Antibody Fv variants against a WGR domain-containing protein from Vibrio

Target, a Vibrio WGR domain-containing protein: MPRSDLDGLDISTIKFKMYHCNDNGSNKLWGYTCLGADTLVVYGAKGQKLNFYRKTHQSELLARNYIDKKVKEKMKKQYQFTQINCFSKNELRFATP

Starting Fv: VH: QVQLVQSGAEVKKPGASVKVSCKAFGYTFTADLIHWVRQAPGQGLEWVGWIYWSDDFTNYAQKFQGRVTMTRDTSISTAYMELSRLRSDDTAVYYCARQDLQALGGFIWGQGTMVTVSS VL: DIQMTQSPSSVSASVGDRVTIACRASESVQNAVNWYQQRPGKAPQLLIYAASYLASGVPSRFSGSGSGTDFTLTINSLQPEDFATYYCQQEYSLSYTFGGGTKLEIK

Predicted complex (target, then binder):
Amino acid sequence: MPRSDLDGLDISTIKFKMYHCNDNGSNKLWGYTCLGADTLVVYGAKGQKLNFYRKTHQSELLARNYIDKKVKEKMKKQYQFTQINCFSKNELRFATP
Amino acid sequence: QVQLVQSGAEVKKPGASVKVSCKAFGYTFTADLIHWVRQAPGQGLEWVGWIYWSDDFTNYAQKFQGRVTMTRDTSISTAYMELSRLRSDDTAVYYCARQDLQALGGFIWGQGTMVTVSS
Amino acid sequence: DIQMTQSPSSVSASVGDRVTIACRASESVQNAVNWYQQRPGKAPQLLIYAASYLASGVPSRFSGSGSGTDFTLTINSLQPEDFATYYCQQEYSLSYTFGGGTKLEIK
């Protein structure tokens, strides 16, 4: 069974750097924050619950390098910064076992 | 602490080019943008463009397309802006500014470089 | 490019006054607006990011608000060191733009 992605987190206090891209009339959102060796990611379509995942890396440096790679990919796909946002649990969709 | 130190003032004639440098101290950049912003005497701030530090790709303001080239040399922690075909209305202080994409509110500015274009 | 329109272009006020500076975007930028303070002869310094969050070390008399197209910077209880020019700037698009600036003069 995967552990809860929210273990040790108060999700409502976490600020995500949000990006968006208008893809063929559909606004796609992607956002992240780094917590030590963890990266927290939200993504999905504007106006819908966003998917959430937490990825634990072997080190803080590796978490930062992972985000560097993802941010570069999004910027090359013309994603634009949109806002810093916090989410309540009911705004997010979590992985199920 | 990150500090950005820019090259010294330049005086150029119309038609020439200028290359301003911006050296970073105290940090190894990863997910960072290095912005260039200019300010003509007595005027407001005007964004020129940015370069992504770790992957050397750029985005320029439309009015500078074709005249500006931004580069960086990671081995000496230095970013560059080159502006060609100078004219008198390019006279300005040119600032570099670092934006840390992994932090909230992570902007750090260089001291500025005065570029004067006169005949 | 997204246009950022600042008003007023200048304001004169006394120490202790409350000053409000406005910035309007030509299209929605959500909360992706920064505010900068620039003292004469110096580089700009970040005051506010994401419309309303204070940058590190910024006094609490500064506050920002707004979302979408309309934004304000407020200085409560103006101090002599607040004499400067203030700029809004959007980072919603990766082609960033600044407002024209507001020069704050102390009477």

All structures and outcomes here come from computation, and none has been measured.

Round 1 combines H:Leu101Phe and L:Tyr92Ala, and the variant ranks far below its parent, the starting Fv. (H: and L: mark the heavy and light chains, each numbered sequentially; target residues have no prefix.) In CDR-H3, H:Leu101 hydrogen-bonds through its backbone to Lys17 and Tyr32 and rests against Met75. In CDR-L3, L:Tyr92 pairs its backbone with that of Phe81 and covers Phe81 and Thr82. The variant cannot be placed reliably on the target. Crowding by the new ring or loss of the old one could be responsible, but the two are not separated.

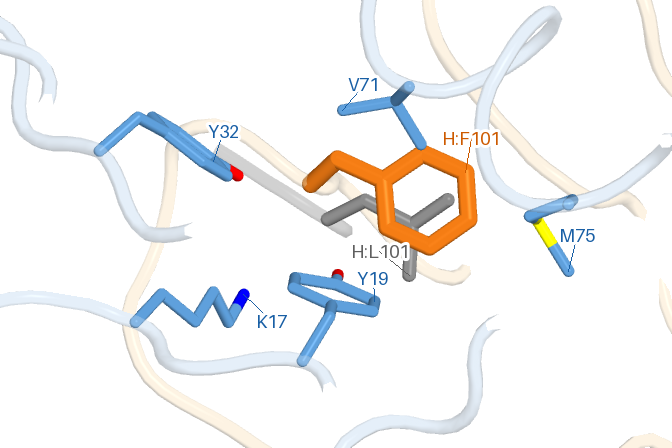
H:Leu101Phe near Lys17, Tyr32 and Met75, with the old side chain gray, the new one orange and target residues blue. These views use one predicted model apiece and draw its polar contacts as dashes; the text counts only contacts that most of the models share.

Round 2 makes H:Asp55Trp and H:Phe57Gln in CDR-H2, and the modelled interface deteriorates sharply. In the parent, H:Asp55 lies against Lys72 and forms a salt bridge with Lys76, while H:Phe57 covers Met75 and Lys76. No dependable pose emerges for the variant. Removing both an acid beside two lysines and a ring over a methionine probably suits this helix poorly.

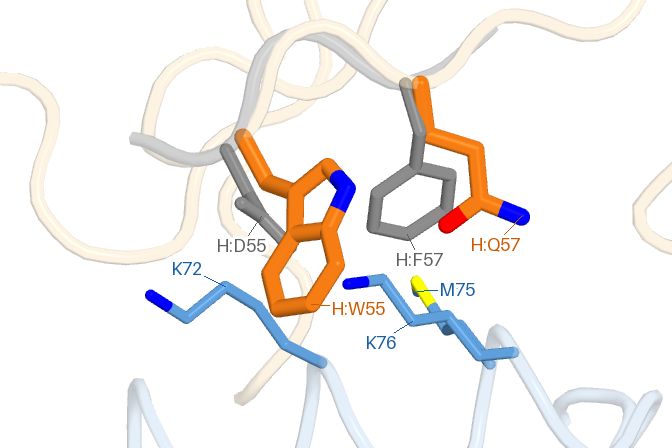
H:Asp55Trp and H:Phe57Gln, overlaid on the parent's pose, with Lys72, Met75 and Lys76.

In round 3, H:Tyr52Leu ranks much lower than the parent. This CDR-H2 tyrosine hydrogen-bonds to Asp68 and lays its ring across Val71, Lys72 and Met75. With leucine, the position of the Fv becomes uncertain. Hydrophobicity alone seems insufficient here, since leucine has neither a flat face nor a side-chain hydrogen-bond donor.

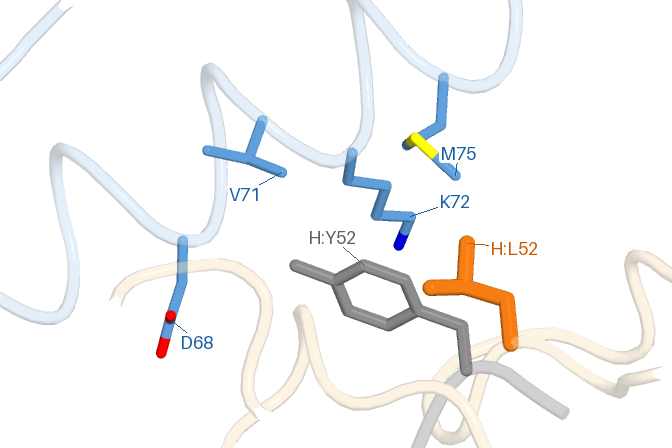
H:Tyr52Leu facing Asp68, Val71, Lys72 and Met75.

Round 4 tries H:Asp100Gln in CDR-H3, and the modelled interface deteriorates greatly. The aspartate only grazes Lys17 and Arg64, so direct contacts do not explain why the variant has no settled pose. Its negative charge may matter near these two basic residues, or it may help shape the loop.

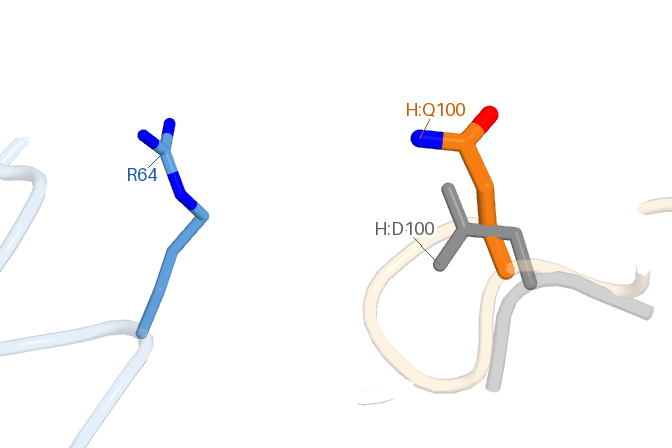
H:Asp100Gln beside Arg64.

Round 5 pairs H:Tyr52Trp with L:Gln30Tyr, and the variant ranks far higher, becoming the new parent. H:Trp52 keeps the hydrogen bond to Asp68 and the packing against Val71, Lys72 and Met75, now with a broader ring. In CDR-L1, L:Tyr30 rests on Thr82, whereas the glutamine touched both Thr82 and Gln83. Elsewhere, the H:Asp55 salt bridge moves from Lys76 to Lys72, H:Gln102 reaches Cys34, and L:Tyr92 gains a hydrogen bond to Gln80, while H:Leu33 and H:Leu101 lose contact with Met75. More aromatic surface may seat the Fv better, but neither substitution can be credited alone.

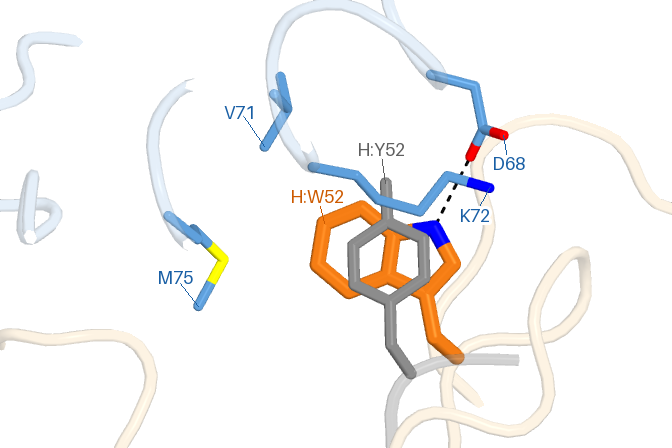
H:Tyr52Trp with Asp68, Val71, Lys72 and Met75.

With H:Trp52Arg in round 6, the design ranks far lower. The indole's contacts along the helix give way to a complex that cannot be predicted with confidence. Arginine could in principle pair with Asp68, but it probably fits badly because it puts a flexible, positive side chain next to Lys72 and over a largely nonpolar patch.

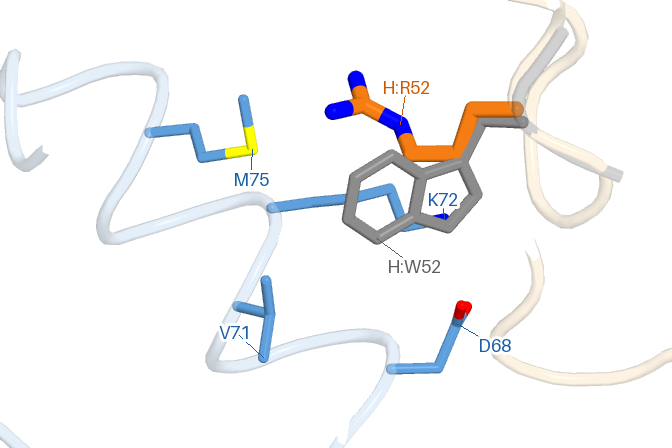
H:Trp52Arg, overlaid on the parent's pose, with Asp68, Val71, Lys72 and Met75.

Round 7 introduces L:Tyr30Gly, and the modelled interface deteriorates severely. The ring that lay on Thr82 is gone, and the Fv has no reliable placement. Lost cover over the target strand and a more flexible CDR-L1 are both plausible causes.

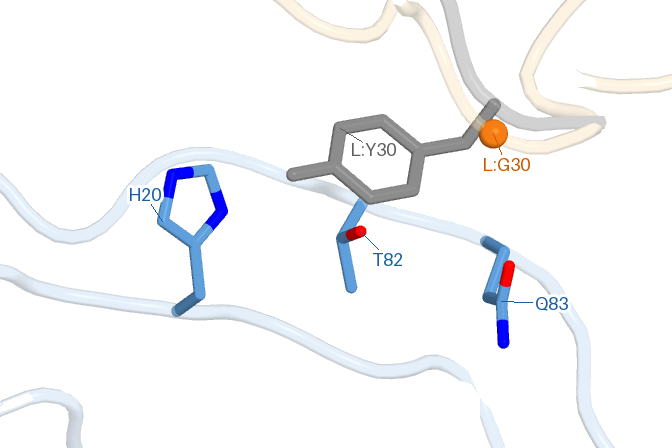
L:Tyr30Gly near His20, Thr82 and Gln83.

H:Leu101Trp, in round 8, ranks far beneath the parent. The leucine's backbone bonds to Lys17 and Tyr32, whereas the tryptophan variant yields no trustworthy pose. A bulky ring may push that backbone away from its partners, which would also fit the phenylalanine tried in round 1.

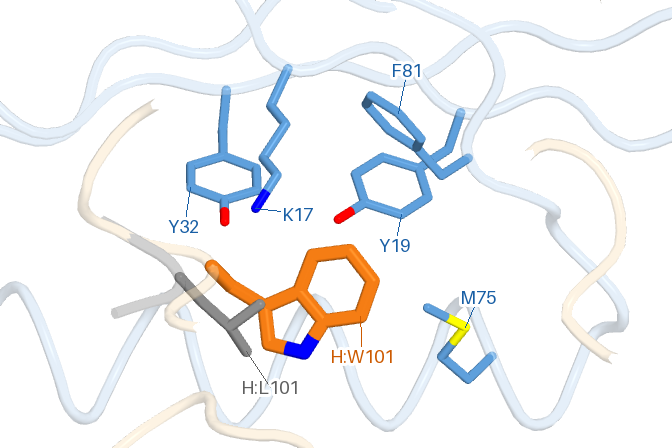
H:Leu101Trp among Lys17, Tyr19, Tyr32, Met75 and Phe81.

Round 9 makes H:Trp52Met, which ranks much lower. Methionine still touches Lys72 and Met75, but the hydrogen bond to Asp68 and the contact with Val71 disappear. Taken with leucine and arginine, this suggests that the site needs an aromatic ring that also carries a donor.

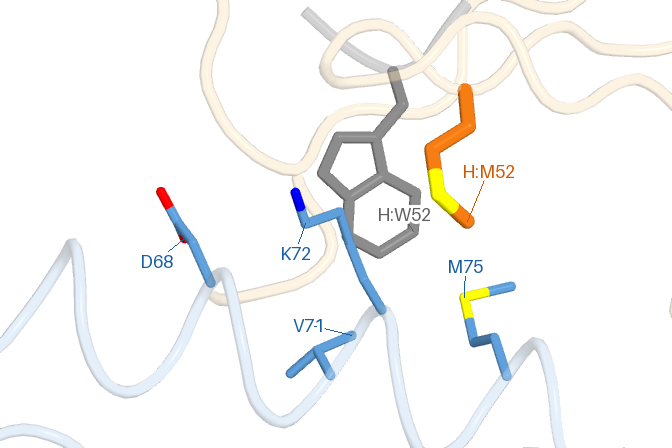
H:Trp52Met facing Asp68, Val71, Lys72 and Met75.

In round 10, H:Gln102Leu improves the modelled interface and is carried forward. Both side chains lie against Cys34, Arg64 and Ile67. The glutamine hydrogen-bonded to Arg64 in the starting Fv but only packs there in the parent. Leucine probably suits the site because it meets the same nonpolar surfaces without burying an unpaired amide.

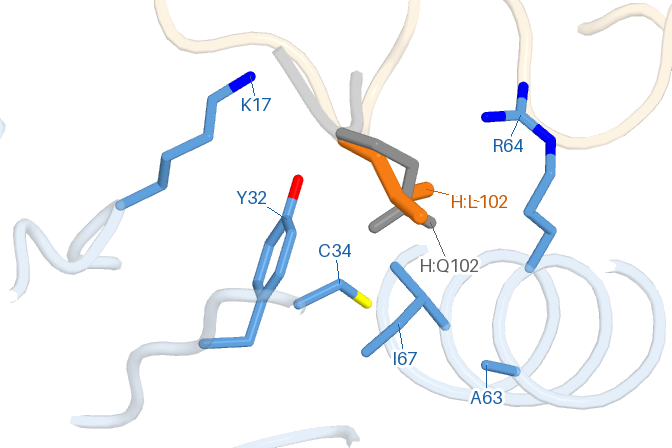
H:Gln102Leu with Cys34, Arg64 and Ile67.

Round 11 tests H:Thr30Ser in CDR-H1, and the ranking is about unchanged. Threonine only brushes Leu61, Arg64, Asn65 and Asp68. Serine sits against Arg64, bonds to it through the backbone and adds a hydrogen bond to Asn65. These extra contacts bring no evident gain, perhaps because they merely replace bonds to water, and the parent keeps threonine.

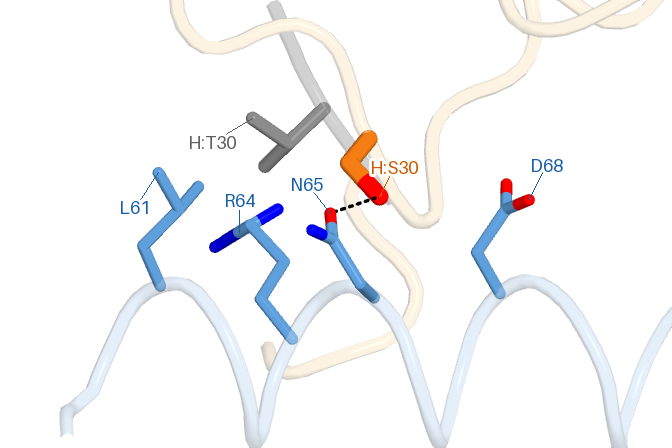
H:Thr30Ser near Leu61, Arg64, Asn65 and Asp68.

Round 12 brings H:Phe57Trp, which ranks higher and joins the parent. By this stage the phenylalanine contacts only Lys76, while tryptophan spans Lys72, Met75 and Lys76. The larger ring likely helps by covering the methionine and the hydrocarbon stems of both lysines.

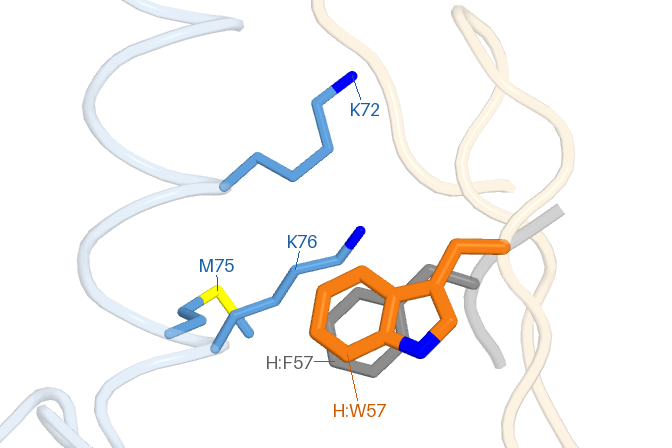
H:Phe57Trp beside Lys72, Met75 and Lys76.

L:Tyr30Phe, in round 13, ranks about level with the parent and is not retained. In the current parent, the tyrosine hydrogen-bonds to His20 as well as resting on Thr82. Phenylalanine keeps only the Thr82 contact. Set beside the glycine result, this suggests that the ring matters more than its hydroxyl.

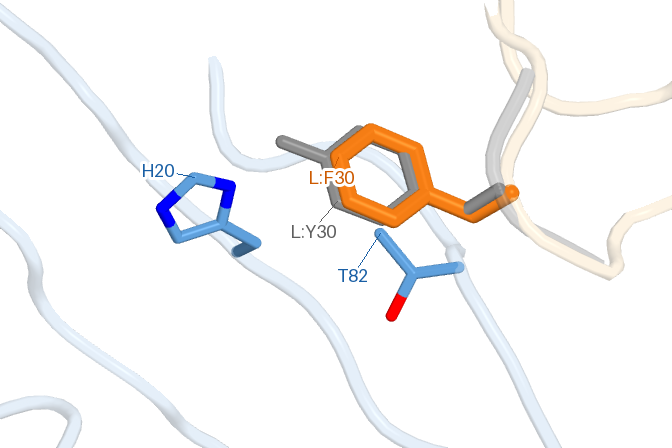
L:Tyr30Phe with His20 and Thr82.

Round 14 combines H:Trp52Tyr with L:Asn31Tyr, and the modelled interface holds roughly steady, so the parent stays. H:Tyr52 bonds to both the side chain and backbone of Asp68 and keeps Lys72 and Met75, though not Val71. L:Tyr31 reproduces the asparagine's backbone bond with Thr82 and its packing against Gln83. H:Asp55 gains a salt bridge with Lys76 and H:Leu104 reaches Lys17, while H:Trp57 loses Lys72, H:Leu101 loses Val71 and H:Leu102 loses Cys34. Tyrosine appears workable at H:52, although the two substitutions could be offsetting each other.

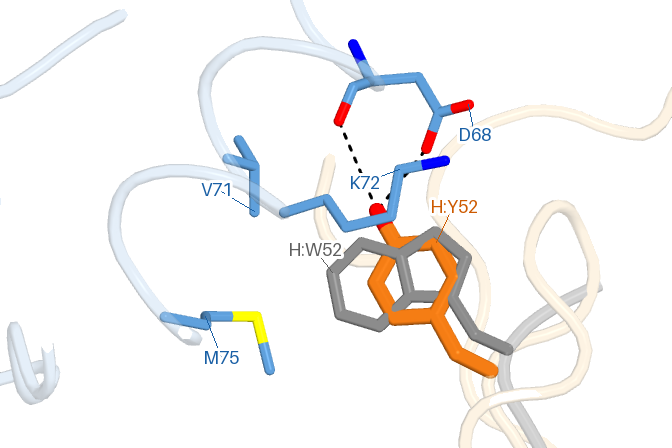
H:Trp52Tyr with Asp68, Val71, Lys72 and Met75.

In round 15, H:Arg98Gln leaves the ranking essentially where it was and is not kept. The arginine, at the base of CDR-H3, sits close to the similarly charged Arg64, and glutamine makes no consistent target contact. Removing the charge might be expected to help, so any repulsion is probably small or balanced by another effect.

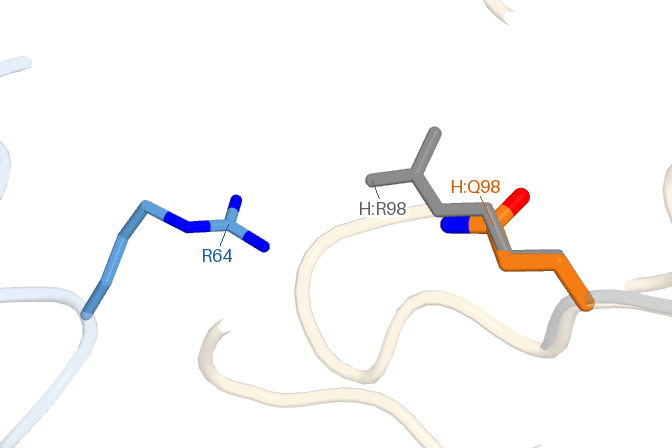
H:Arg98Gln near Arg64.

Round 16 makes H:Leu102Phe, which ranks about the same, and leucine stays. The ring keeps Cys34 and Arg64 but trades Ile67 for Glu60 and Ala63, while H:Leu104 gains contact with Lys17. This site seems to have room for a larger hydrophobic group without rewarding it.

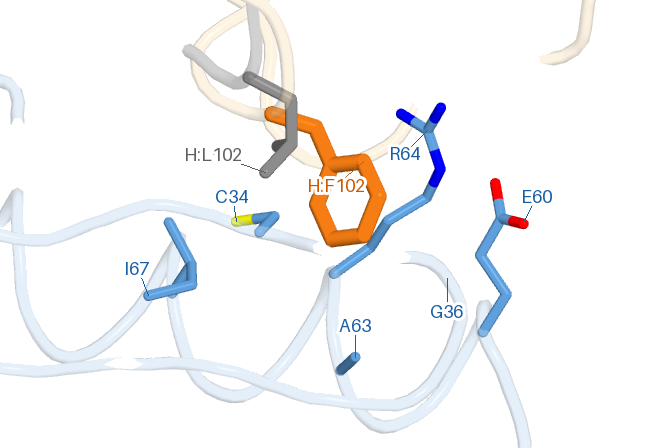
H:Leu102Phe among Cys34, Glu60, Ala63, Arg64 and Ile67.

The best design of the series is the parent from round 12, carrying H:Tyr52Trp, H:Phe57Trp, H:Gln102Leu and L:Gln30Tyr. It ranks far higher than the starting Fv, and its interface is predicted with confidence.

Final Fv: VH: QVQLVQSGAEVKKPGASVKVSCKAFGYTFTADLIHWVRQAPGQGLEWVGWIWWSDDWTNYAQKFQGRVTMTRDTSISTAYMELSRLRSDDTAVYYCARQDLLALGGFIWGQGTMVTVSS VL: DIQMTQSPSSVSASVGDRVTIACRASESVYNAVNWYQQRPGKAPQLLIYAASYLASGVPSRFSGSGSGTDFTLTINSLQPEDFATYYCQQEYSLSYTFGGGTKLEIK

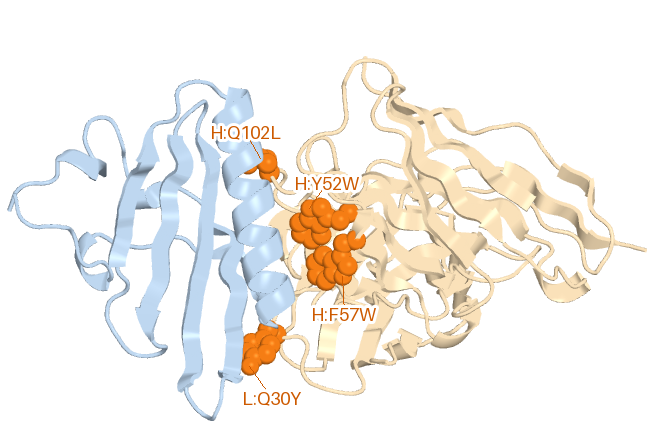
The whole final complex, with the target pale blue, the Fv pale orange and the side chains that differ from the start as orange spheres.

The predictions favor aromatic cover over the target helix from Asp68 to Lys76. At H:52, that means a ring able to donate a hydrogen bond to Asp68, either tryptophan or apparently tyrosine, and not leucine, methionine or arginine. Tryptophan is preferred over phenylalanine at H:57. Beside these rings in the final model, H:Ser54 bonds to Asp68 and Lys72, and H:Asp55 pairs with Lys72. Replacing that acid and the H:57 ring together is disfavored.

In CDR-H3, the predictions favor keeping H:Asp100, which forms a salt bridge with Arg64 in the final model, and avoiding bulky rings at H:101, where the leucine's backbone meets Lys17 and Tyr32. H:102 does best with a hydrophobic side chain, leucine or phenylalanine, against Cys34 and Arg64.

Along the target strand from Gln80 to Ile84, the favored arrangement has backbone hydrogen bonds from L:Asn31, L:Ala32 and L:Tyr92, with an aromatic ring at L:30 lying on Thr82; glycine there is to be avoided. Extra hydrogen bonds at H:30, the hydroxyl at L:30 and removal of the charge at H:98 make little predicted difference.